The binder covers a patch of a DUF4286 domain-containing protein where strands, a helical stretch and neighbouring loops meet. Aromatic and aliphatic side chains share this surface with charged ones, offering both greasy contacts and salt bridges.

Target sequence: MTEPRQTHMVFVDIDPEEEAAFDDWYDNTHLPQILACPGWLDARREKCLEGGPRHVAIYTITGPEAYETPEFDAIKGFGPFTDRIRNFRRVRLTNN

The starting design is an antibody Fv: VH: QVQLVQSGAEVKKPGASVKVSCKASGYSSNDHFLEWVRQAPRQGLEWMGEIGPKGRSTRLNQKFKDRVTMTRDTSTSTVYMELSSLRSEDTAVYYCARYDFWLNRFYWGQGTLVTVSS VL: DIVMTQTPLSLSVTPGQPASISCRSSQSLDYGFFNNQLYWYLHKPGQPPQLLIYEVSNRFSGVPDRFSGSGSGTDFTLKISRVEAEDVGVYYCMQAEEKPFTFGGGTKVEIK

All structures and binding outcomes here are computed predictions, with nothing measured at the bench. Numbering runs sequentially along each chain rather than by an antibody scheme. Binder residues are marked VH or VL, and all others belong to the target.

At the start, CDR-H3 sets VH Phe101 and VH Trp102 against hydrophobic target residues, while VH Asp100 pairs with Lys76. CDR-H2 reaches Thr82 and Asp83, and CDR-L1 covers the area around Pro53 and Arg89. Each design is made from the running best, initially this Fv, and compared with it.

## Design 1: VL N35Q

With VL N35Q in CDR-L1, the Fv is expected to be a weaker binder, so the replacement is dropped. VL Asn35 has no consistent contact with the target, and the variant cannot be placed with confidence. Glutamine only extends the same amide by one carbon, and the contacts do not explain the loss.

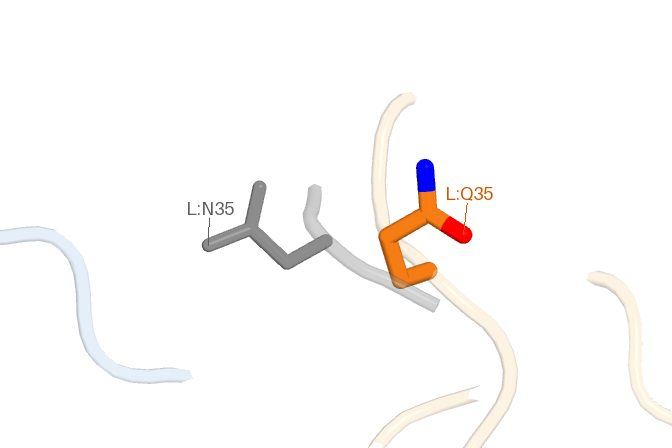
VL N35Q, with the old side chain in gray and the new in orange; target residues, blue in these close-ups, are too distant to appear. The close-ups each come from a single predicted structure, whose polar contacts are dashed; the text follows the consensus of the predictions, so the two can differ.

## Design 2: VH S28R and F33D

Pairing VH S28R and F33D in CDR-H1 gives what is expected to be a weaker binder, and neither is kept. Beforehand, VH Ser28 grazes Asp73 and VH Phe33 grazes Thr82 and Asp83; afterwards, the binding geometry is uncertain. A new carboxylate near Asp83 could be repelled, though the bulky arginine might also be responsible.

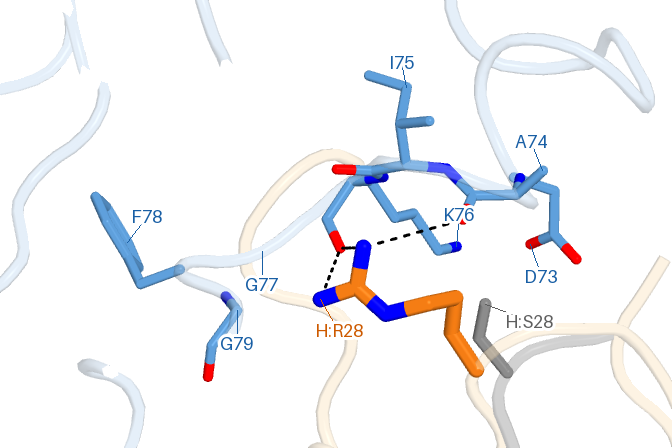
VH S28R beside the target stretch from Asp73 to Gly79.

## Design 3: VL Y31R and F34Y

VL Y31R and F34Y, both in CDR-L1, are expected to make a weaker binder and are set aside. VL Tyr31 originally rests on Pro53 and Arg89, which VL Phe34 also covers along with Phe11, Gly52 and Val91. No reliable complex emerges for the variant. Arginine may repel Arg89, or the added hydroxyl may suit the largely nonpolar patch poorly.

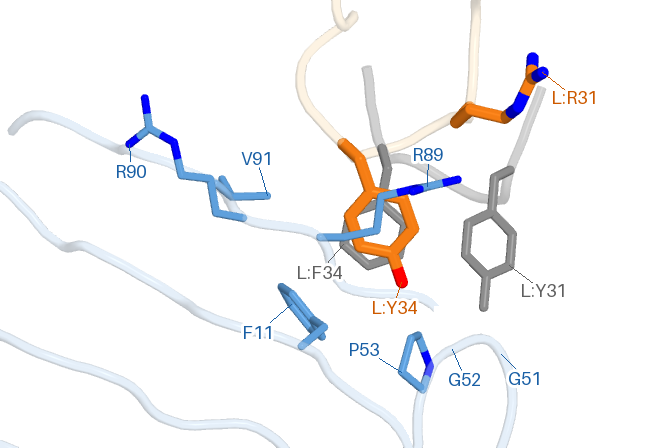
VL Y31R and F34Y with target residues including Phe11, Pro53, Arg89 and Val91.

## Design 4: VL Y31I

For VL Y31I alone, the expectation is a weaker binder, leaving the starting Fv as the running best. Isoleucine removes the ring that lies against Pro53 and Arg89, and the variant's position on the target is unresolved. Proline and arginine both stack well on aromatic faces, so hydrophobicity alone may be insufficient here.

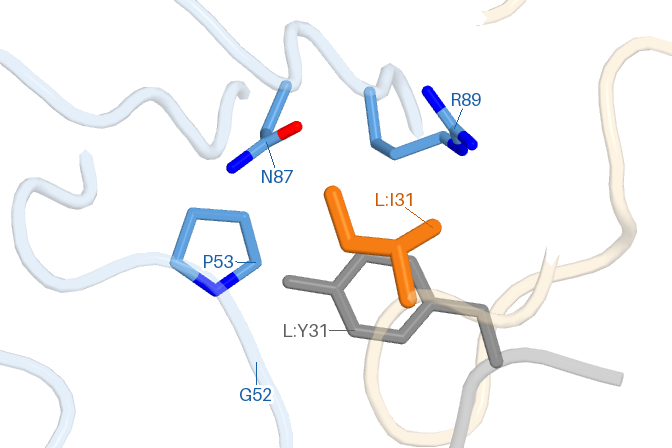
VL Y31I near target Gly52, Pro53, Asn87 and Arg89.

## Design 5: VH H32Y and S57T

Combining VH H32Y in CDR-H1 with VH S57T in CDR-H2 is expected to yield a stronger binder, which becomes the running best.

Where VH Ser57 only brushes Asp83, threonine nestles against it and forms a hydrogen bond, perhaps because its methyl group helps orient the hydroxyl. VH His32 lightly touches Lys76, whereas the tyrosine has no persistent partner. Next door, VH Asp31 now meets Gly77 and hydrogen bonds to the backbone of Phe78 and Gly79. Either replacement, or both, could account for the gain.

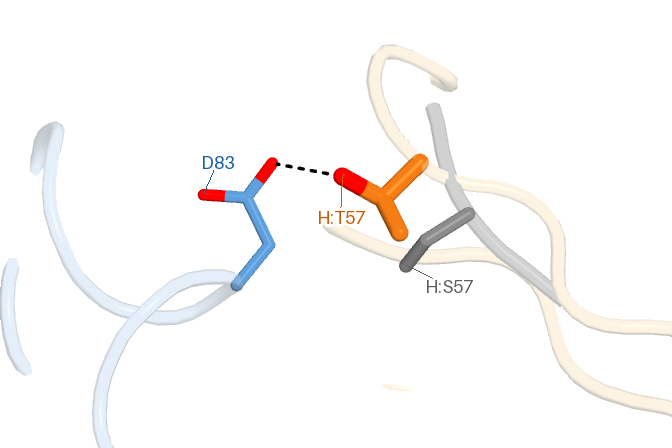
VH S57T next to target Asp83.

## Design 6: VH F33W and F101P

The design carrying VH F33W in CDR-H1 and VH F101P in CDR-H3 is expected to be a weaker binder and is discarded. VH Phe33 lies against Thr82 and Asp83, but tryptophan retains only Asp83. Proline preserves the contact of VH Phe101 with Phe88 and adds a backbone hydrogen bond to Arg90. However, VH Trp102 loses Val10, Trp40 and Tyr59, suggesting that the pair unseats this neighbouring ring.

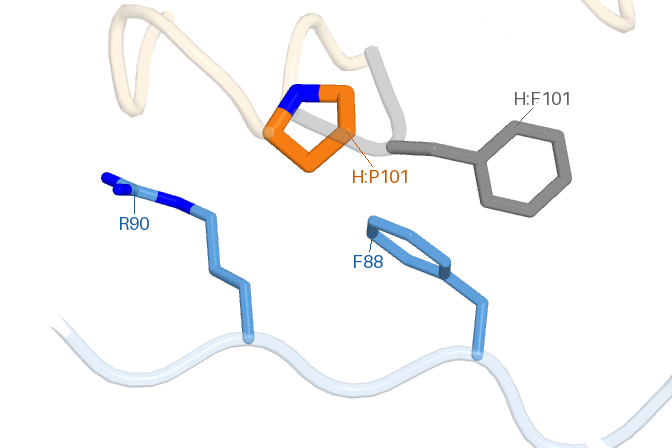
VH F101P with target Phe88 and Arg90, the old binder overlaid on the new pose.

## Design 7: VH W102L

A much weaker binder is expected from VH W102L in CDR-H3, so tryptophan stays. In the running best it sits among His8, Val10, Ile34, Trp40, Tyr59, Phe72 and Lys76, with its backbone hydrogen bonded to Arg90. The leucine variant finds no convincing placement. Its smaller side chain probably cannot fill a pocket that suits a broad indole.

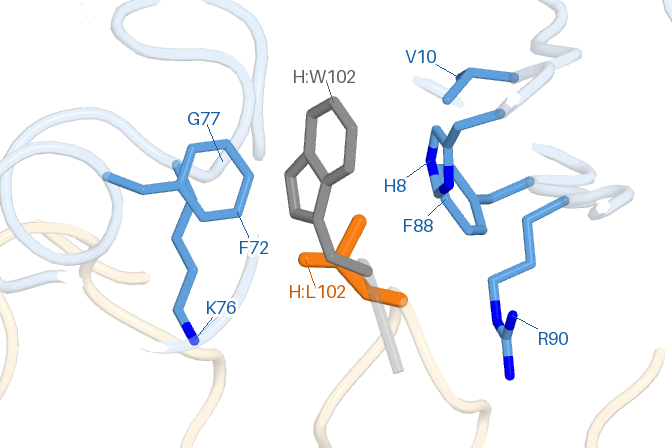
VH W102L laid onto the earlier design's pose, amid target residues including His8, Val10, Phe72 and Lys76.

## Design 8: VH P53S and F101I

Together, VH P53S in CDR-H2 and VH F101I in CDR-H3 are expected to produce a much weaker binder, and both are dropped. The proline leans on Thr82 and the phenylalanine on Phe88, but the variant's contacts cannot be assigned reliably. Serine may loosen its loop, while isoleucine gives up an aromatic pairing; their effects cannot be separated.

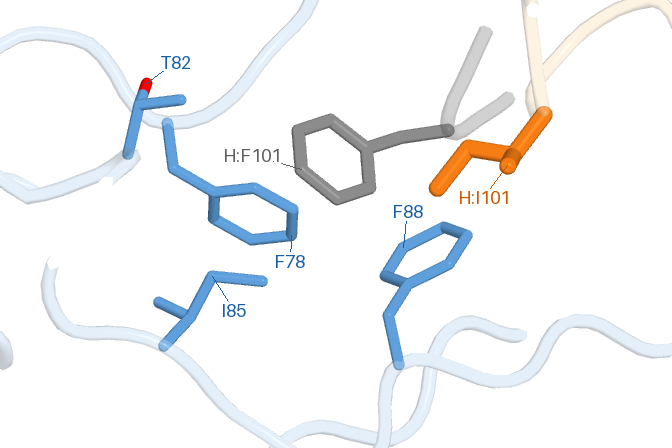
VH F101I with target Phe78, Thr82, Ile85 and Phe88.

## Design 9: VL N35Q and Q37F

With VL N35Q and Q37F in CDR-L1, the Fv is expected to be a stronger binder, and both are carried forward.

VL Gln37 only skims Arg89, whereas phenylalanine settles against it, as suits a ring beside a cation. VL Glu55 gains a salt bridge to Arg90, although VH Thr57 fits less closely against Asp83. VL position 35 has no regular contact before or after. Since VL N35Q alone is unfavorable in the starting Fv, the phenylalanine is the likelier contributor, but it is not tested by itself.

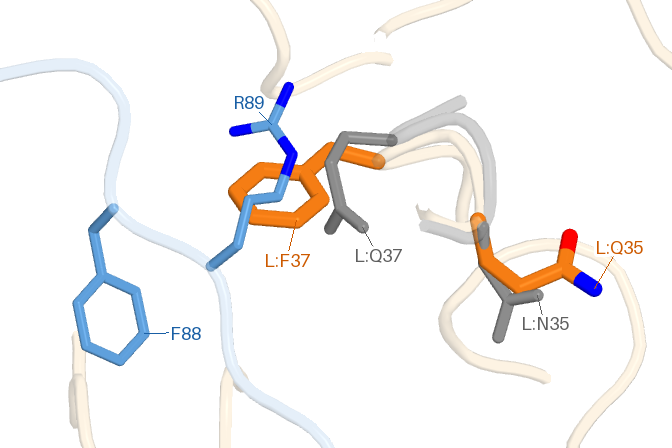
VL N35Q and Q37F with target Phe88 and Arg89.

## Design 10: VL N36S

VL N36S in CDR-L1 is expected to leave binding about the same, and the running best keeps its asparagine. Neither side chain engages the target consistently, which may explain the tolerance. Elsewhere, VH Thr57 regains its close fit against Asp83 without evident benefit.

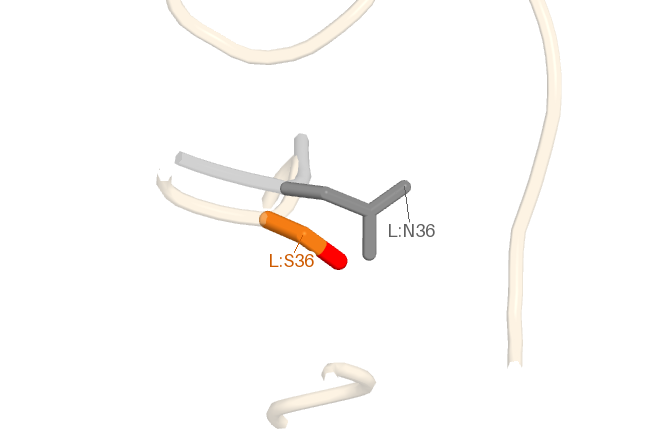
VL N36S, with no target residue near enough to show.

## Design 11: VH F101V and VL F37W

Making VH F101V alongside VL F37W is expected to give a weaker binder, so neither is retained. VH Phe101 by now touches Phe78, Thr82, Ile85 and Phe88, of which valine reaches only Phe88. VH Asn104 also loses Arg90.

The VL tryptophan keeps the contact with Arg89 and adds Phe88, while VH Thr57 and VH Arg59 gain interactions with Asp83. These additions may fail to repay the loss of the CDR-H3 ring, though neither replacement is isolated.

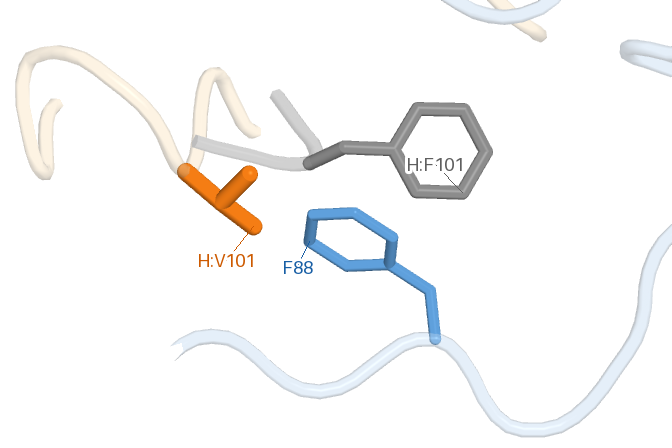
VH F101V beside target Phe88, with the old binder superimposed on the new pose.

## Design 12: VH N104G

VH N104G in CDR-H3 is expected to make a much stronger binder and joins the running best. Asparagine presses against Arg90, which glycine scarcely reaches, but the surrounding loop gains contacts. VH Tyr99 meets Phe88, and VH Trp102 adds Tyr67 and a backbone hydrogen bond to Arg90. VH Arg98 also no longer sits near the positive charge of Lys76.

Glycine has no side chain and allows unusual backbone angles, so it plausibly lets its neighbours settle into better positions.

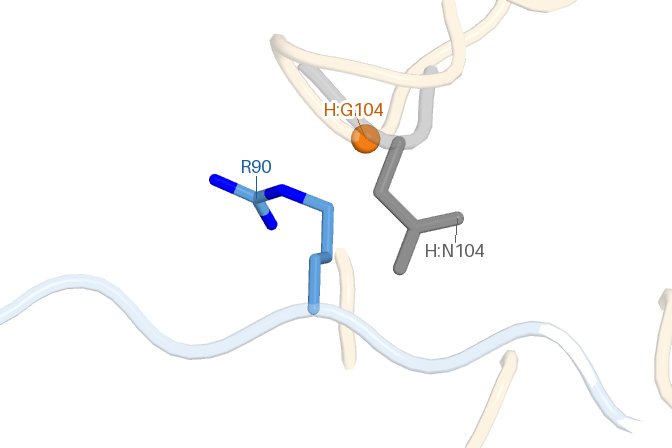
VH N104G beside target Arg90.

## Design 13: VH S28H and F101I

For VH S28H with VH F101I, the expectation is a much weaker binder, and the running best stands. Histidine loses the serine's glancing contact with Asp73. Isoleucine holds only Phe88, where VH Phe101 also spans Gly77, Phe78, Thr82 and Ile85.

Despite new contacts with Thr82 and Asp83 elsewhere, VH Tyr99 leaves Phe88, VH Tyr27 leaves Pro70, and VH Arg98 again approaches Lys76. The missing ring is a plausible cause, though histidine may contribute.

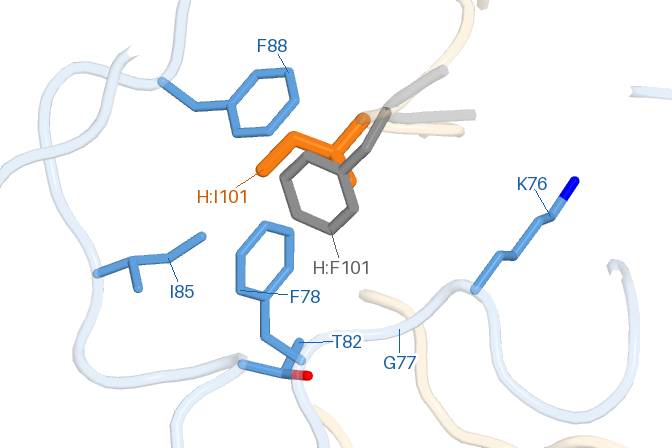
VH F101I among target Lys76, Gly77, Phe78, Thr82, Ile85 and Phe88.

## Design 14: VH F101P and VL F37K

The pair VH F101P and VL F37K is expected to yield a much weaker binder and is not kept. Of the target residues around VH Phe101, proline retains only Phe88. Lysine still lies along Arg89, as VL Phe37 does, and hydrogen bonds to the Phe88 backbone, but it brings like charges together. CDR-H1 contacts shift too, with VH Ser29 losing Ala74 and VH Asp31 losing Gly77 and Phe78. Either replacement could be costly.

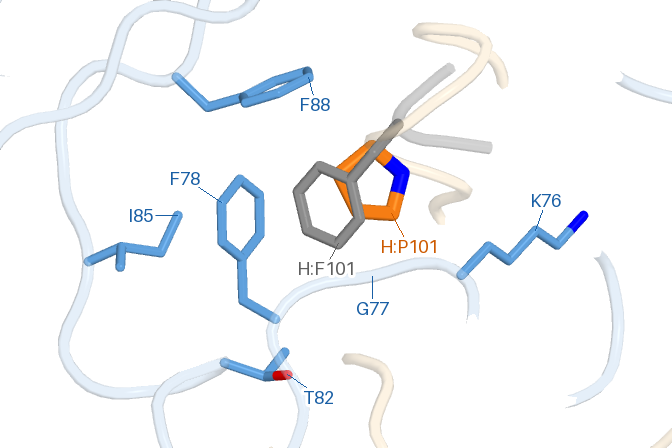
VH F101P with target residues including Gly77, Phe78, Ile85 and Phe88.

## Design 15: VH F101P

On its own, VH F101P is also expected to be a much weaker binder, so phenylalanine remains. Proline again touches only Phe88, and the same CDR-H1 contacts disappear, although VH Asp31 finds new ones at Gly79 and Thr82. Proline is therefore enough for a large predicted loss without the VL lysine. Since valine and isoleucine show the same short reach, the absent ring may matter as well as backbone stiffness.

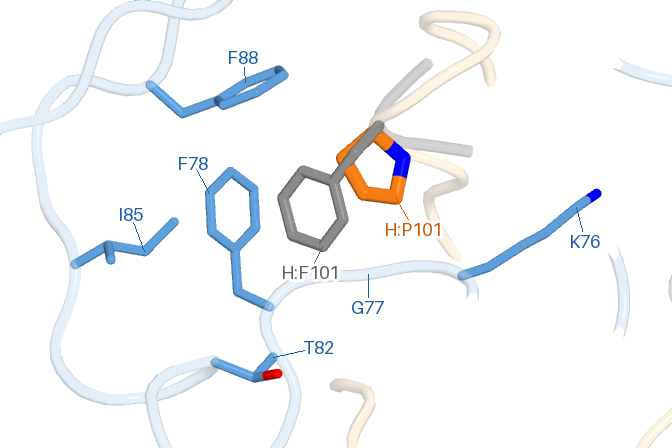
VH F101P near target Lys76, Gly77, Phe78, Thr82, Ile85 and Phe88.

## Design 16: VH S29I

With VH S29I in CDR-H1, a much weaker binder is expected, and serine is retained. VH Ser29 tucks against Ala74, whereas isoleucine makes no lasting contact. VH Tyr27 loses Pro70, and VH Asp31 trades Gly77 and Phe78 for Lys76, while VH Tyr32 gains a hydrogen bond to the Gly77 backbone. The larger, branched side chain seems to displace the loop.

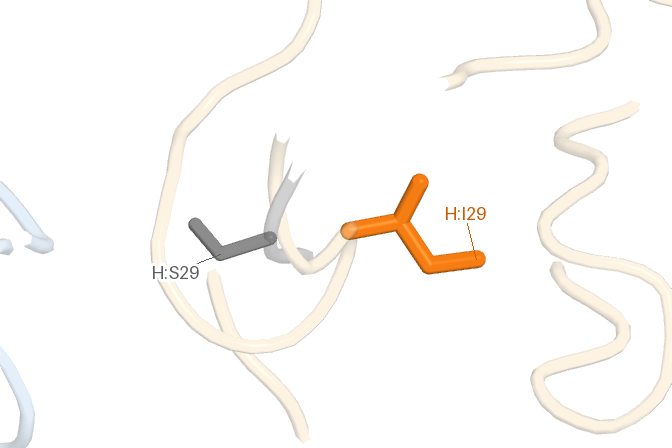
VH S29I, with the old binder overlaid on the new pose and no target residue within drawing range.

## Design 17: VH Y27F and VL Y54H

VH Y27F in CDR-H1 and VL Y54H in the framework are expected to give a weaker binder, and both are left out. VH Tyr27 rests on Pro70, while phenylalanine merely brushes Asp73. VL Tyr54 lightly touches Arg90 and Arg92, and histidine keeps only the faint Arg90 contact. Losing Pro70 may matter, but the pair leaves the cause open.

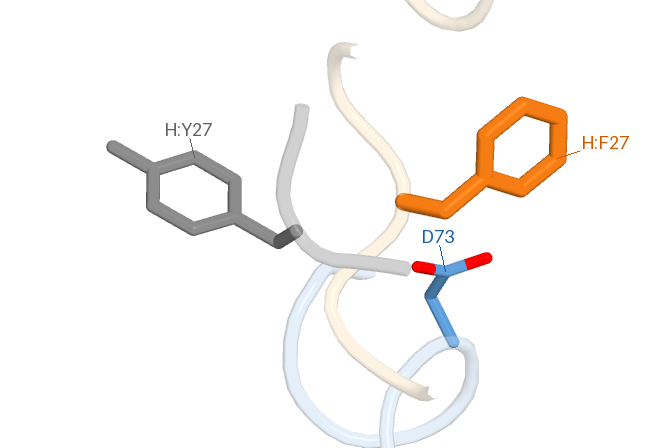
VH Y27F near target Asp73, with the old binder superimposed on the new pose.

## The overall best

Design 12 is the overall best, carrying VH H32Y, S57T and N104G with VL N35Q and Q37F. It is expected to be a much stronger binder than the starting Fv, and its interface is predicted with confidence.

Final sequence: VH: QVQLVQSGAEVKKPGASVKVSCKASGYSSNDYFLEWVRQAPRQGLEWMGEIGPKGRTTRLNQKFKDRVTMTRDTSTSTVYMELSSLRSEDTAVYYCARYDFWLGRFYWGQGTLVTVSS VL: DIVMTQTPLSLSVTPGQPASISCRSSQSLDYGFFQNFLYWYLHKPGQPPQLLIYEVSNRFSGVPDRFSGSGSGTDFTLKISRVEAEDVGVYYCMQAEEKPFTFGGGTKVEIK

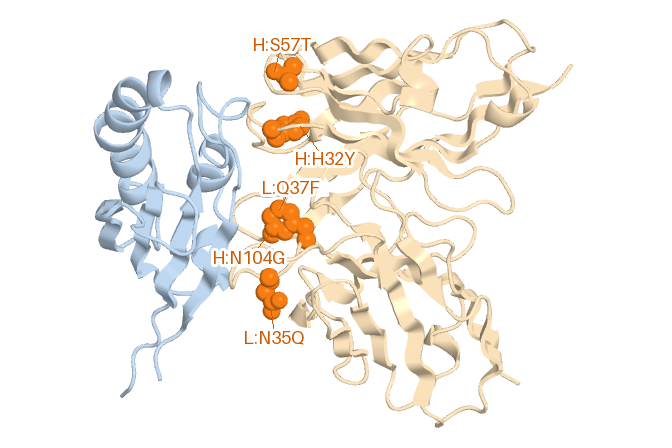
The whole final complex, with the target in pale blue, the binder in pale orange and side chains that differ from the start as orange spheres.

## What this target wants

The predictions favor large aromatics in CDR-H3: VH Trp102 in the pocket around Val10, Trp40, Tyr59 and Phe72, and VH Phe101 across Phe78, Ile85 and Phe88. Glycine at VH 104 appears to help that loop seat.

On the VL side, they favor rings at positions 31, 34 and 37 around target Arg89, with VL Glu97 and VL Glu55 pairing with Arg89 and Arg90. Along the target's helical stretch and adjoining loop, the preferred design uses compact polar residues: VH Ser29 at Ala74, VH Asp100 at Lys76, VH Asp31 at the Phe78 and Gly79 backbone, and VH Thr57 at Asp83. Several of these rest on modelled contacts or paired replacements alone.

The clearest things to avoid are leucine at VH 102, proline at VH 101, and isoleucine at VH 29 or VL 31. More tentatively, the predictions also disfavor other aliphatic residues at VH 101, added positive charge beside Arg89 and negative charge beside Asp83.